Client: The target is a MarR-family DNA-binding transcriptional regulator from Lachnospira: MNDESVVKKILKIEKCIKRKFDKLADSTGINGTEGRVIHFLILNQDRDIFQKDVEIEFDFRPSTASELLKKMESKGYILREVSKTDARLKKLTLTDKAKEHEERIINDVVSLEEYIQKGISPKDLETYDRISNIILENIKNFRNE

The starting antibody Fv, numbered sequentially along each chain, is: VH: QVQLQESGPGLVKPSETLSLTCTVSGFSLSYNLTHWVRQAPGKGLEWLGVILPKYLKRYNTPFTSRLTISVDTSKNQFSLKLSSVTAADTAVYYCARRFLGALAHWGQGTLVTVSS VL: EIVLTQSPDFQSVTPKEKVTITCRASQSVKNTLHWYQQKPDQSPKLLIKHANTLESGIPSRFSGSGSGTDFTLTINSLEAEDAATYYCQQGEGLRTTFGQGTKLEIK

Predicted complex (target, then binder):
């Protein structure tokens, strides 16, 4: 029997997903967090992405994001280039080295997405989506003054 | 319920562009790989291509110069355009969704005849 | 490009018999080999995924085996409704190919 609170269940699911991505990454020399950033950049190829966007997406402190991105740059996975739209900002772009992993990373993400939905009906997925959005809105409004 | 349904003209003239749409329900096109497959009368299944919106698409090699696959997520639709058709492109065209690694869900198919 | 070659192309079979269909890949596909059934004027239907995993709702008389390059679909105690064309398909990742098909008819 599982008597976990809603918060505890969500955190447990997130932790389990994170571990699966870390394990998938082990064989490539790209750790799970680096893979998630590469995936984020792949998903957002239609716009410029900056360090702030990584901070927001992954809830990183600025120092954490800066250190990660510096490490990824030194490994040759990303470049930081001066933005054409704001010369004070550096756009993050994927290198050819990172792009060699693009299809595998996408396939791994899609495969995990498929697997976690195994045995769940479309109707239950619609309900899950609706409830999840309500939870997110409630969290957003919690103690906002 | 997961459903896919092909639609489009059943007759296309040689040298013109074949255009089909697949309307989906029960899943999101944003994170599901979707495919086009065709079958000429009396022949086997032939894979045409796959798409994941905005991020990647791949076409079977003989079709790379003639085939375009696209997605409109707001309409729950993905589409096929095959240019410069000949009688050899007469086939039943299927859309399909990958799930758990295999093509688990298929549309009913639509016959497209290329004829003058 | 990975070519899948099925055998036989055609087989006439008697109800209640055991039927075996093979699929050979031109290079290893590990276990990423799937089987489909297609009845006349119908869409293909997934039977077996990853060489040996039966899809939900598929009768237990269907089974799959093999890995690497050599794969087998088996129908134990064939039924009249199993008259159809059977296809193997390979594909982990994004690109995929189908075998040429095996047609089973009831005799």
């Amino acid at each position: 029997m599982n008597d976990e609170s809603v918060v505890k269940k969500i955190l447990k699911i997130e932790k389990c997903i994170k571990r699966k991505f870390d394990k998938l990454a082990d064989s490539t020399g790209i750790n799970g967090t680096e893979g998630r950033v590469i995936h984020f950049l792949i998903l957002n190829q239609d716009r410029d992405i900056f360090q702030k966007d990584v901070e927001i997406e992954f809830d990183f402190r600025p120092s954490t994001a800066s250190e990660l991105l510096k490490k990824m740059e030194s490994k040759g996975y990303i470049l930081r280039e001066v933005s054409k739209t704001d010369a004070r900002l550096k756009k993050l772009t994927l290198t050819d080295k990172a792009k060699e992993h693009e299809e595998r990373i996408i396939n791994d993400v899609v495969s995990l997405e498929e697997y976690i939905q195994k045995g769940i009906s479309p109707k239950d997925l619609e309900t899950y989506d609706r409830i999840s959005n309500i939870i997110l809105e409630n969290i957003k409004n919690f103690r906002n003054e | 319920q997961v459903q896919l349904q092909e639609s489009g003209p059943g007759l296309v003239k040689p040298s013109e562009t074949l255009s089909l749409t697949c309307t989906v329900s029960g899943f999101s096109l944003s994170y599901n790989l979707t495919h086009w497959v065709r079958q000429a009368p009396g022949k086997g299944l032939e894979w045409l291509g796959v798409i994941l919106p905005k991020y990647l698409k791949r076409y079977n090699t003989p079709f790379t110069s003639r085939l375009t696959i696209s997605v409109d997520t707001s309409k729950n639709q993905f589409s096929l355009k095959l240019s410069s058709v000949t009688a050899a492109d007469t086939a039943v065209y299927y859309c399909a969704r990958r799930f758990l690694g295999a093509l688990a869900h298929w549309g009913q198919g639509t016959l497209v005849t290329v004829s003058s | 490009e990975i070519v899948l070659t099925q055998s036989p192309d055609f087989q006439s079979v008697t109800p209640k018999e055991k039927v075996t269909i093979t699929c050979r890949a031109s290079q290893s596909v590990k276990n990423t080999l799937h089987w489909y059934q297609q009845k006349p004027d119908q869409s293909p239907k997934l039977l077996i995924k990853h060489a040996n995993t039966l899809e939900s709702g598929i009768p237990s008389r269907f089974s799959g085996s093999g890995s690497g390059t050599d794969f087998t679909l088996t129908i134990n105690s064939l039924e009249a409704e199993d008259a159809a064309t059977y296809y193997c398909q390979q594909g982990e990742g994004l690109r995929t190919t189908f075998g040429q098909g095996t047609k089973l008819e009831i005799k």

Consultant: All structures and shifts in binding here come from prediction, not measurement.

Client: What does VH P53E do?

Consultant: It scores above the starting design and becomes the parent. Pro53 has no stable contact, while Glu53 grazes target Leu43. Nearby, VH Lys54 gains a salt bridge to target Asp46 and VH Tyr55 packs against it, so the benefit may come through the surrounding loop.

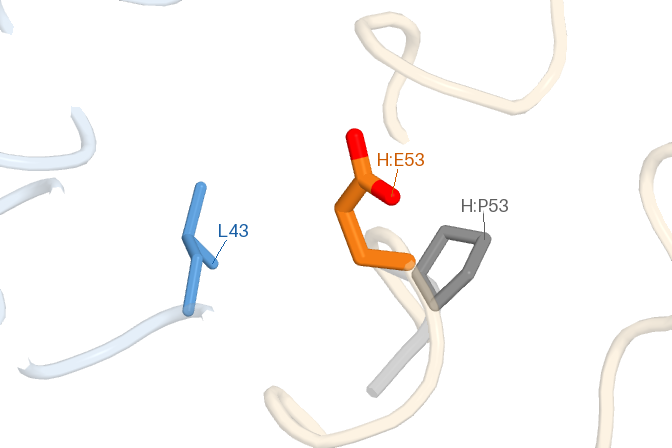
VH P53E beside target Leu43, with the old side chain gray, the new one orange and the target blue. These views use one predicted model apiece and draw its polar contacts as dashes; some don't hold up in repeat predictions, and the text doesn't count them.

Client: And VL G93T?

Consultant: The calculation disfavors it. Gly93 brushes target Asn107, but Thr93 finds no lasting partner. The pose shifts, and both VH contacts with target Asp46 disappear.

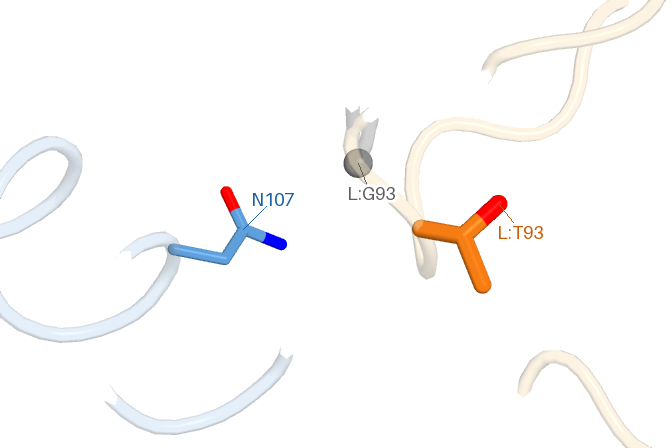
VL G93T with target Asn107.

Client: What about VL E92Y?

Consultant: It is predicted to bind more weakly. A faint contact with target Asn107 becomes a backbone hydrogen bond, but losses elsewhere may outweigh that: VH Lys54, VH Phe99 and VL Leu94 release target Asp46, Gln117 and Glu103, respectively.

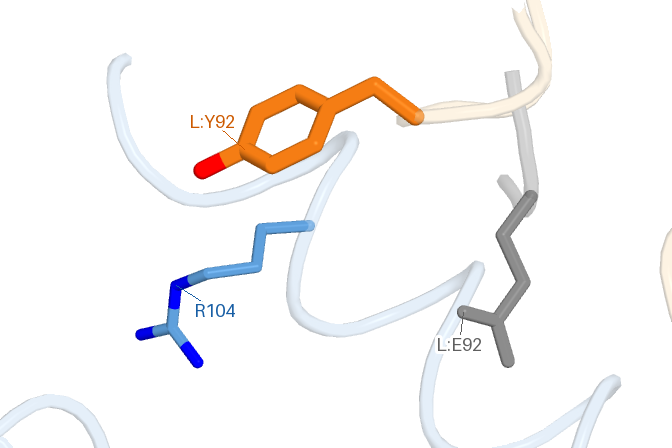
VL E92Y near target Arg104, with the old binder laid onto the new pose.

Client: How does VH G26D/R98Y/G101L with VL L94H fare?

Consultant: It scores far below the parent, and no reliable pose emerges. In the parent, VH Arg98 hydrogen-bonds to target Asn107 and Ser111 and forms a salt bridge with Glu114, which the VH Gly101 backbone also binds. VL Leu94 rests on target Glu103 and Ile106. Disrupting this network is a plausible cause, though no single change can be blamed.

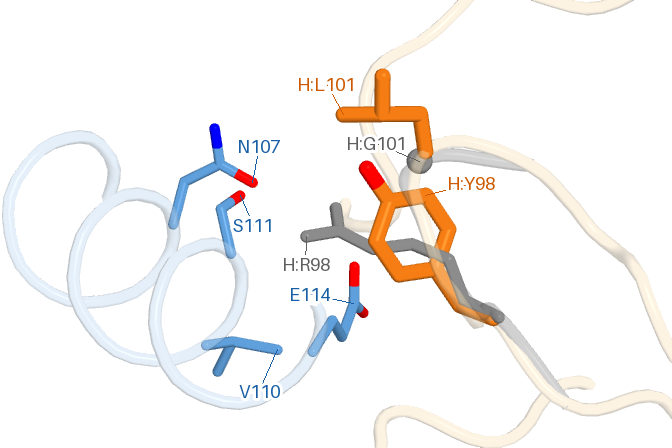
VH R98Y/G101L laid onto the parent's pose, with target Asn107, Val110, Ser111 and Glu114.

Client: And VH L29I/Y55K with VL G91L/G93T?

Consultant: This variant is predicted to be beneficial and becomes the parent. Where VH Tyr55 packs against target Leu43 and Asp46, Lys55 pairs its positive charge with Asp46, taking over the salt bridge from VH Lys54. VL Thr93 now lies against target Glu103, Ile106 and Asn107, while the other new residues make no stable contact. G93T alone is disfavored, so its effect may depend on context or be outweighed here.

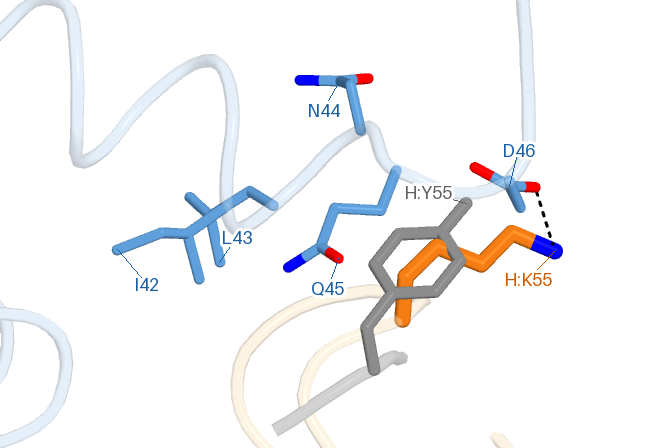
VH Y55K with target Ile42 through Asp46.

Client: What happens with VH G26L/L56H/F99L/G101F?

Consultant: It is predicted to be very damaging. In VH, position 56 loses target Leu43, position 99 loses target Gln117, and position 26 no longer grazes target Pro122. VH Phe101 meets target Ser111 but lacks glycine's backbone bond to Glu114. Any of these losses could contribute.

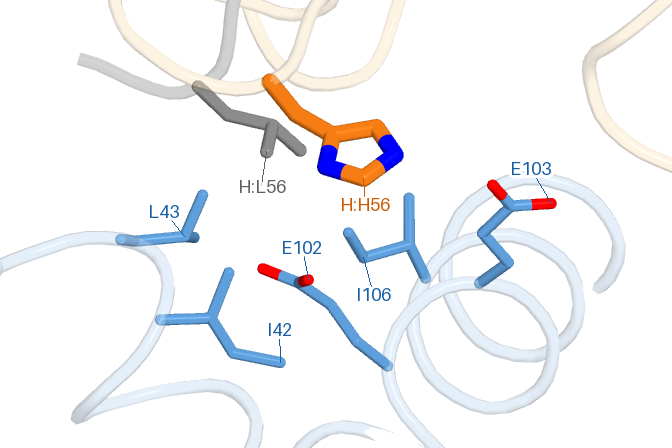
VH L56H among target Ile42, Leu43, Glu102, Glu103 and Ile106.

Client: What about VH L33T alone?

Consultant: It is predicted to be neutral, so the parent stays. Leu33 packs against target Val110, which the smaller threonine only skims. VH Leu52 picks up Val110 and VH Glu53 hydrogen-bonds to target His39, perhaps offsetting the lost packing.

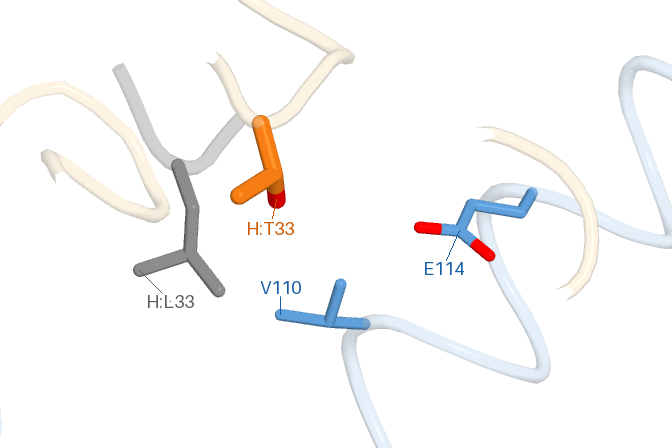
VH L33T with target Val110 and Glu114.

Client: And VH G26A/Y31A/K55T/F99L?

Consultant: It scores below the parent. VH Thr55 trades the salt bridge with target Asp46 for hydrogen bonds to the backbone of Ile42 and Leu43. VH Ala26 settles on target Pro122, but VH Leu99 misses target Gln117, and VH Gly101 loses its bond to target Glu114. The gains apparently do not compensate.

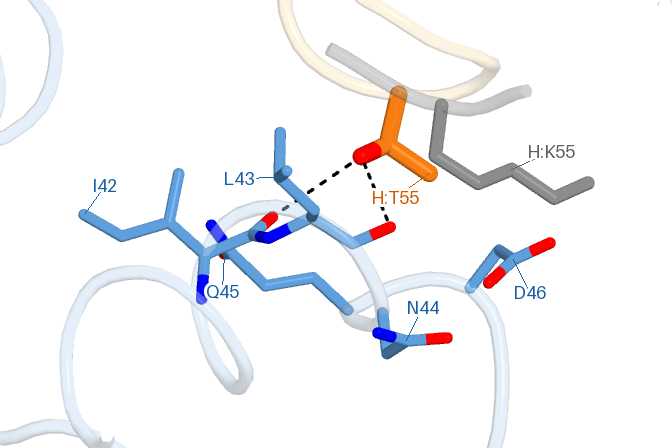
VH K55T with target Ile42 through Asp46.

Client: How about VH E53F/K55H/F99N with VL E92Y?

Consultant: The calculation strongly disfavors it. The pose moves, with VH residue 53 leaving target Leu43 for Val110 and Glu113. VH His55 makes no salt bridge, and VH Asn99 keeps little of the ring's packing on target Glu114 and Gln117. VL Tyr92 again makes a backbone bond to target Asn107, without rescuing the variant.

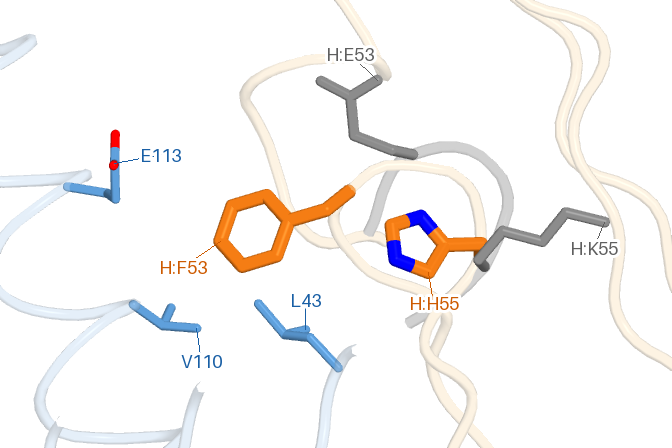
VH E53F/K55H with target Leu43, Val110 and Glu113, the old binder laid onto the new pose.

Client: What of VH K54N/G101Q with VL K30S/T32Y?

Consultant: It is predicted to be tolerated, with no clear gain, and is not kept. VH Gln101 retains the bond to target Glu114, which uses the binder's backbone and so need not require glycine. The other positions have no stable contact before or after.

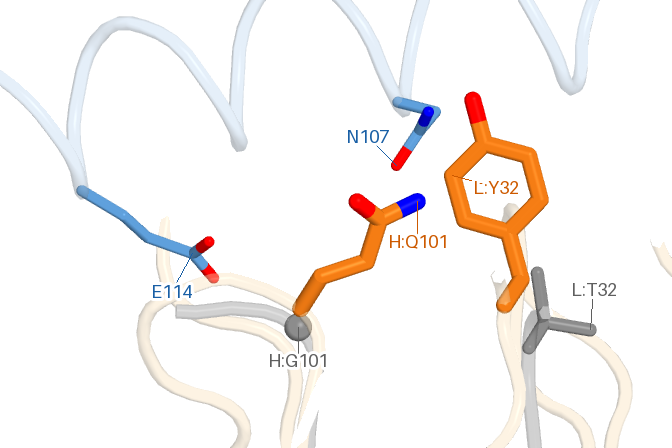
VH G101Q and VL T32Y with target Asn107 and Glu114.

Client: And VH E53D/L56I/R58F with VL T93S?

Consultant: It scores about level with the parent, which stays. VH Phe58 gives up a salt bridge to target Glu102 for packing on Glu103 and Ile106, and VH Ile56 adds target Ile42. The smaller VH Asp53 and VL Ser93 loosen their contacts, while VL Arg95 pairs with target Glu103. These exchanges seem to cancel.

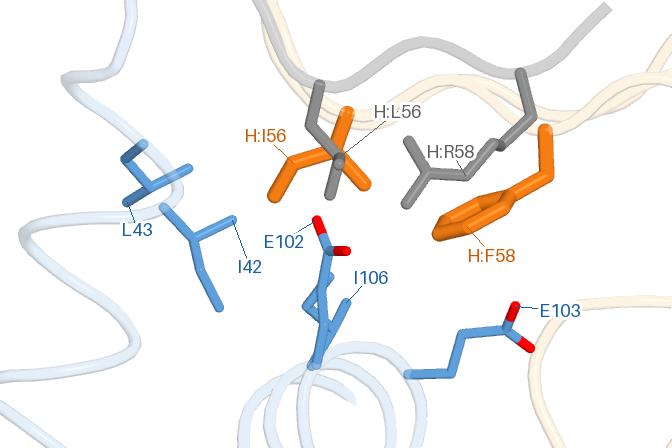
VH L56I/R58F with target Ile42, Leu43, Glu102, Glu103 and Ile106.

Client: What does VH L33V/L52I/R58L with VL L91S do?

Consultant: It is predicted to be deleterious. VH Val33 keeps target Val110, and VH residue 52 moves there from target Leu43. VH Leu58 loses the salt bridge to target Glu102, but so does the tolerated Phe58, so that alone is a poor explanation. Reduced packing by VH Lys55 and VL Thr93 also occurs with neutral L33T, leaving the cause unclear.

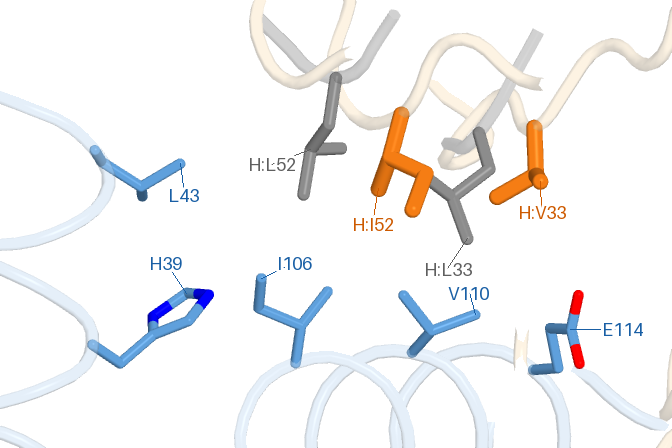
VH L33V/L52I with target His39, Leu43, Ile106, Val110 and Glu114.

Client: And VH G26F/L33T/T34V with VL E92N?

Consultant: It is predicted to bind more tightly and becomes the parent. VH Phe26 packs against target Pro122, which glycine only brushes; aromatic rings often sit well on proline. VH Thr33 again skims target Val110, VH Val34 has no stable contact, and VL Asn92 still grazes target Asn107. VH Glu53 and Lys55 gain hydrogen bonds to target His39 and the Leu43 backbone, respectively. The new ring may help, but no variant isolates it.

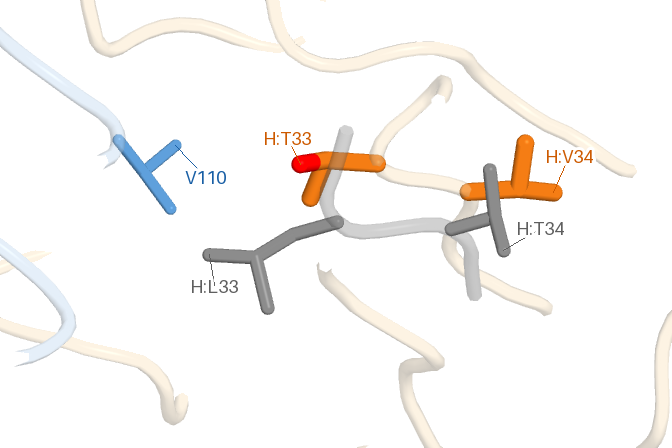
VH L33T/T34V with target Val110.

Client: How does VH F27Y/R98Q/L100F with VL L94G fare?

Consultant: It is predicted to bind far more weakly. Uncharged VH Gln98 loses arginine's salt bridge to target Glu114 and its hydrogen bonds to Asn107 and Ser111. VL Gly94 has no side chain to cover target Glu103, Ile106 and Asn107. VH Phe100 keeps most of leucine's contacts, while VH Tyr27 exchanges packing for a backbone bond to target Glu126. The first two losses look the likeliest causes.

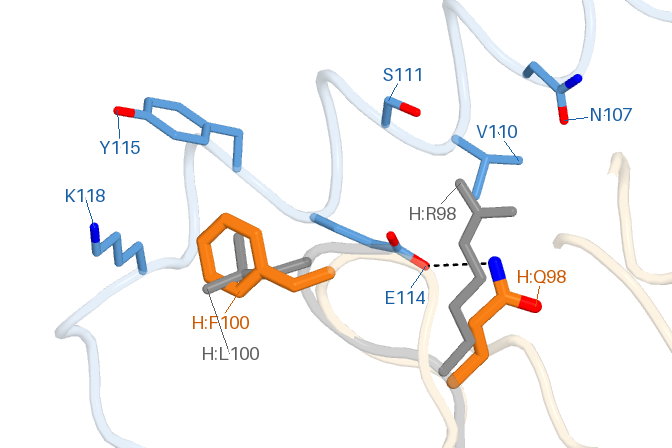
VH R98Q/L100F with target Asn107, Val110, Ser111, Glu114, Tyr115 and Lys118.

Client: What about VH S30N?

Consultant: The calculation rates it neutral, and the parent stays. Ser30 packs on target Glu113 and hydrogen-bonds to Gln117, whereas Asn30 does neither. The contacts do not explain why this costs so little.

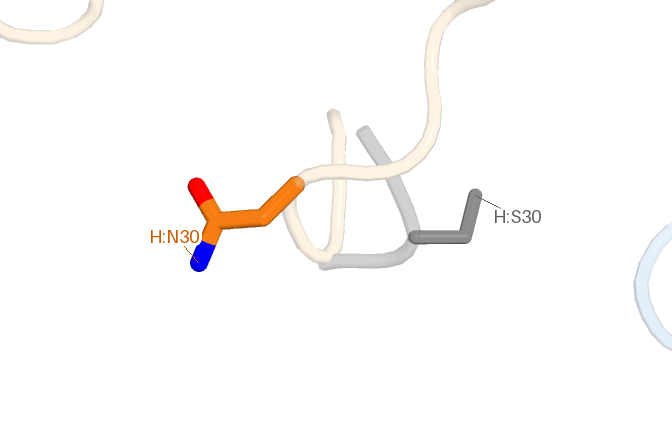
VH S30N, with the old binder laid onto the new pose.

Client: Which design is best overall?

Consultant: The one carrying VH G26F/L29I/L33T/T34V/P53E/Y55K and VL G91L/E92N/G93T. It scores far above the start, with a confidently predicted interface. Its sequence is: VH: QVQLQESGPGLVKPSETLSLTCTVSFFSISYNTVHWVRQAPGKGLEWLGVILEKKLKRYNTPFTSRLTISVDTSKNQFSLKLSSVTAADTAVYYCARRFLGALAHWGQGTLVTVSS VL: EIVLTQSPDFQSVTPKEKVTITCRASQSVKNTLHWYQQKPDQSPKLLIKHANTLESGIPSRFSGSGSGTDFTLTINSLEAEDAATYYCQQLNTLRTTFGQGTKLEIK

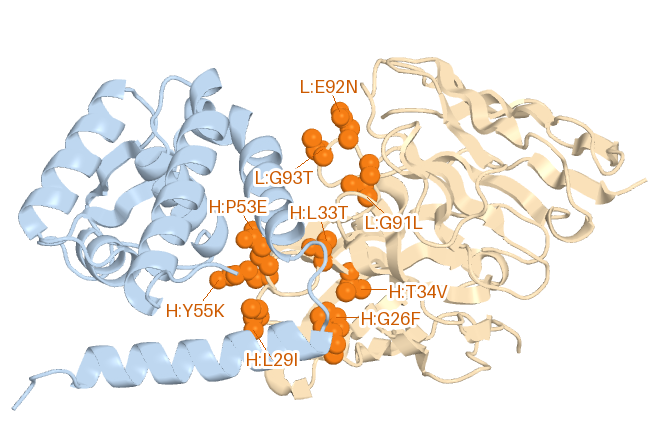
The final complex, with the target pale blue, the binder pale orange and side chains that differ from the start as orange spheres.

Client: So what does this target want from a binder?

Consultant: The predictions favor a polar core around target Asn107, Ser111 and Glu114, served by VH Arg98 and the backbone of VH residues 100 and 101. Around it they favor hydrophobic side chains: VH Phe99 on target Glu114 and Gln117, VH Leu100 on target Tyr115 and Lys118, VL Leu94 on target Glu103 and Ile106, and leucine or isoleucine at VH 56 on target Ile42, Leu43 and Ile106. At the edges, the preferred design sets VH Glu53 by target His39, VH Lys55 by target Asp46 and VH Phe26 on target Pro122.

They argue against replacing VH Arg98, VH Phe99 or VL Leu94, and against leucine or phenylalanine at VH 101, where glutamine is tolerated. Those warnings all rest on combined changes, so each residue's share remains uncertain.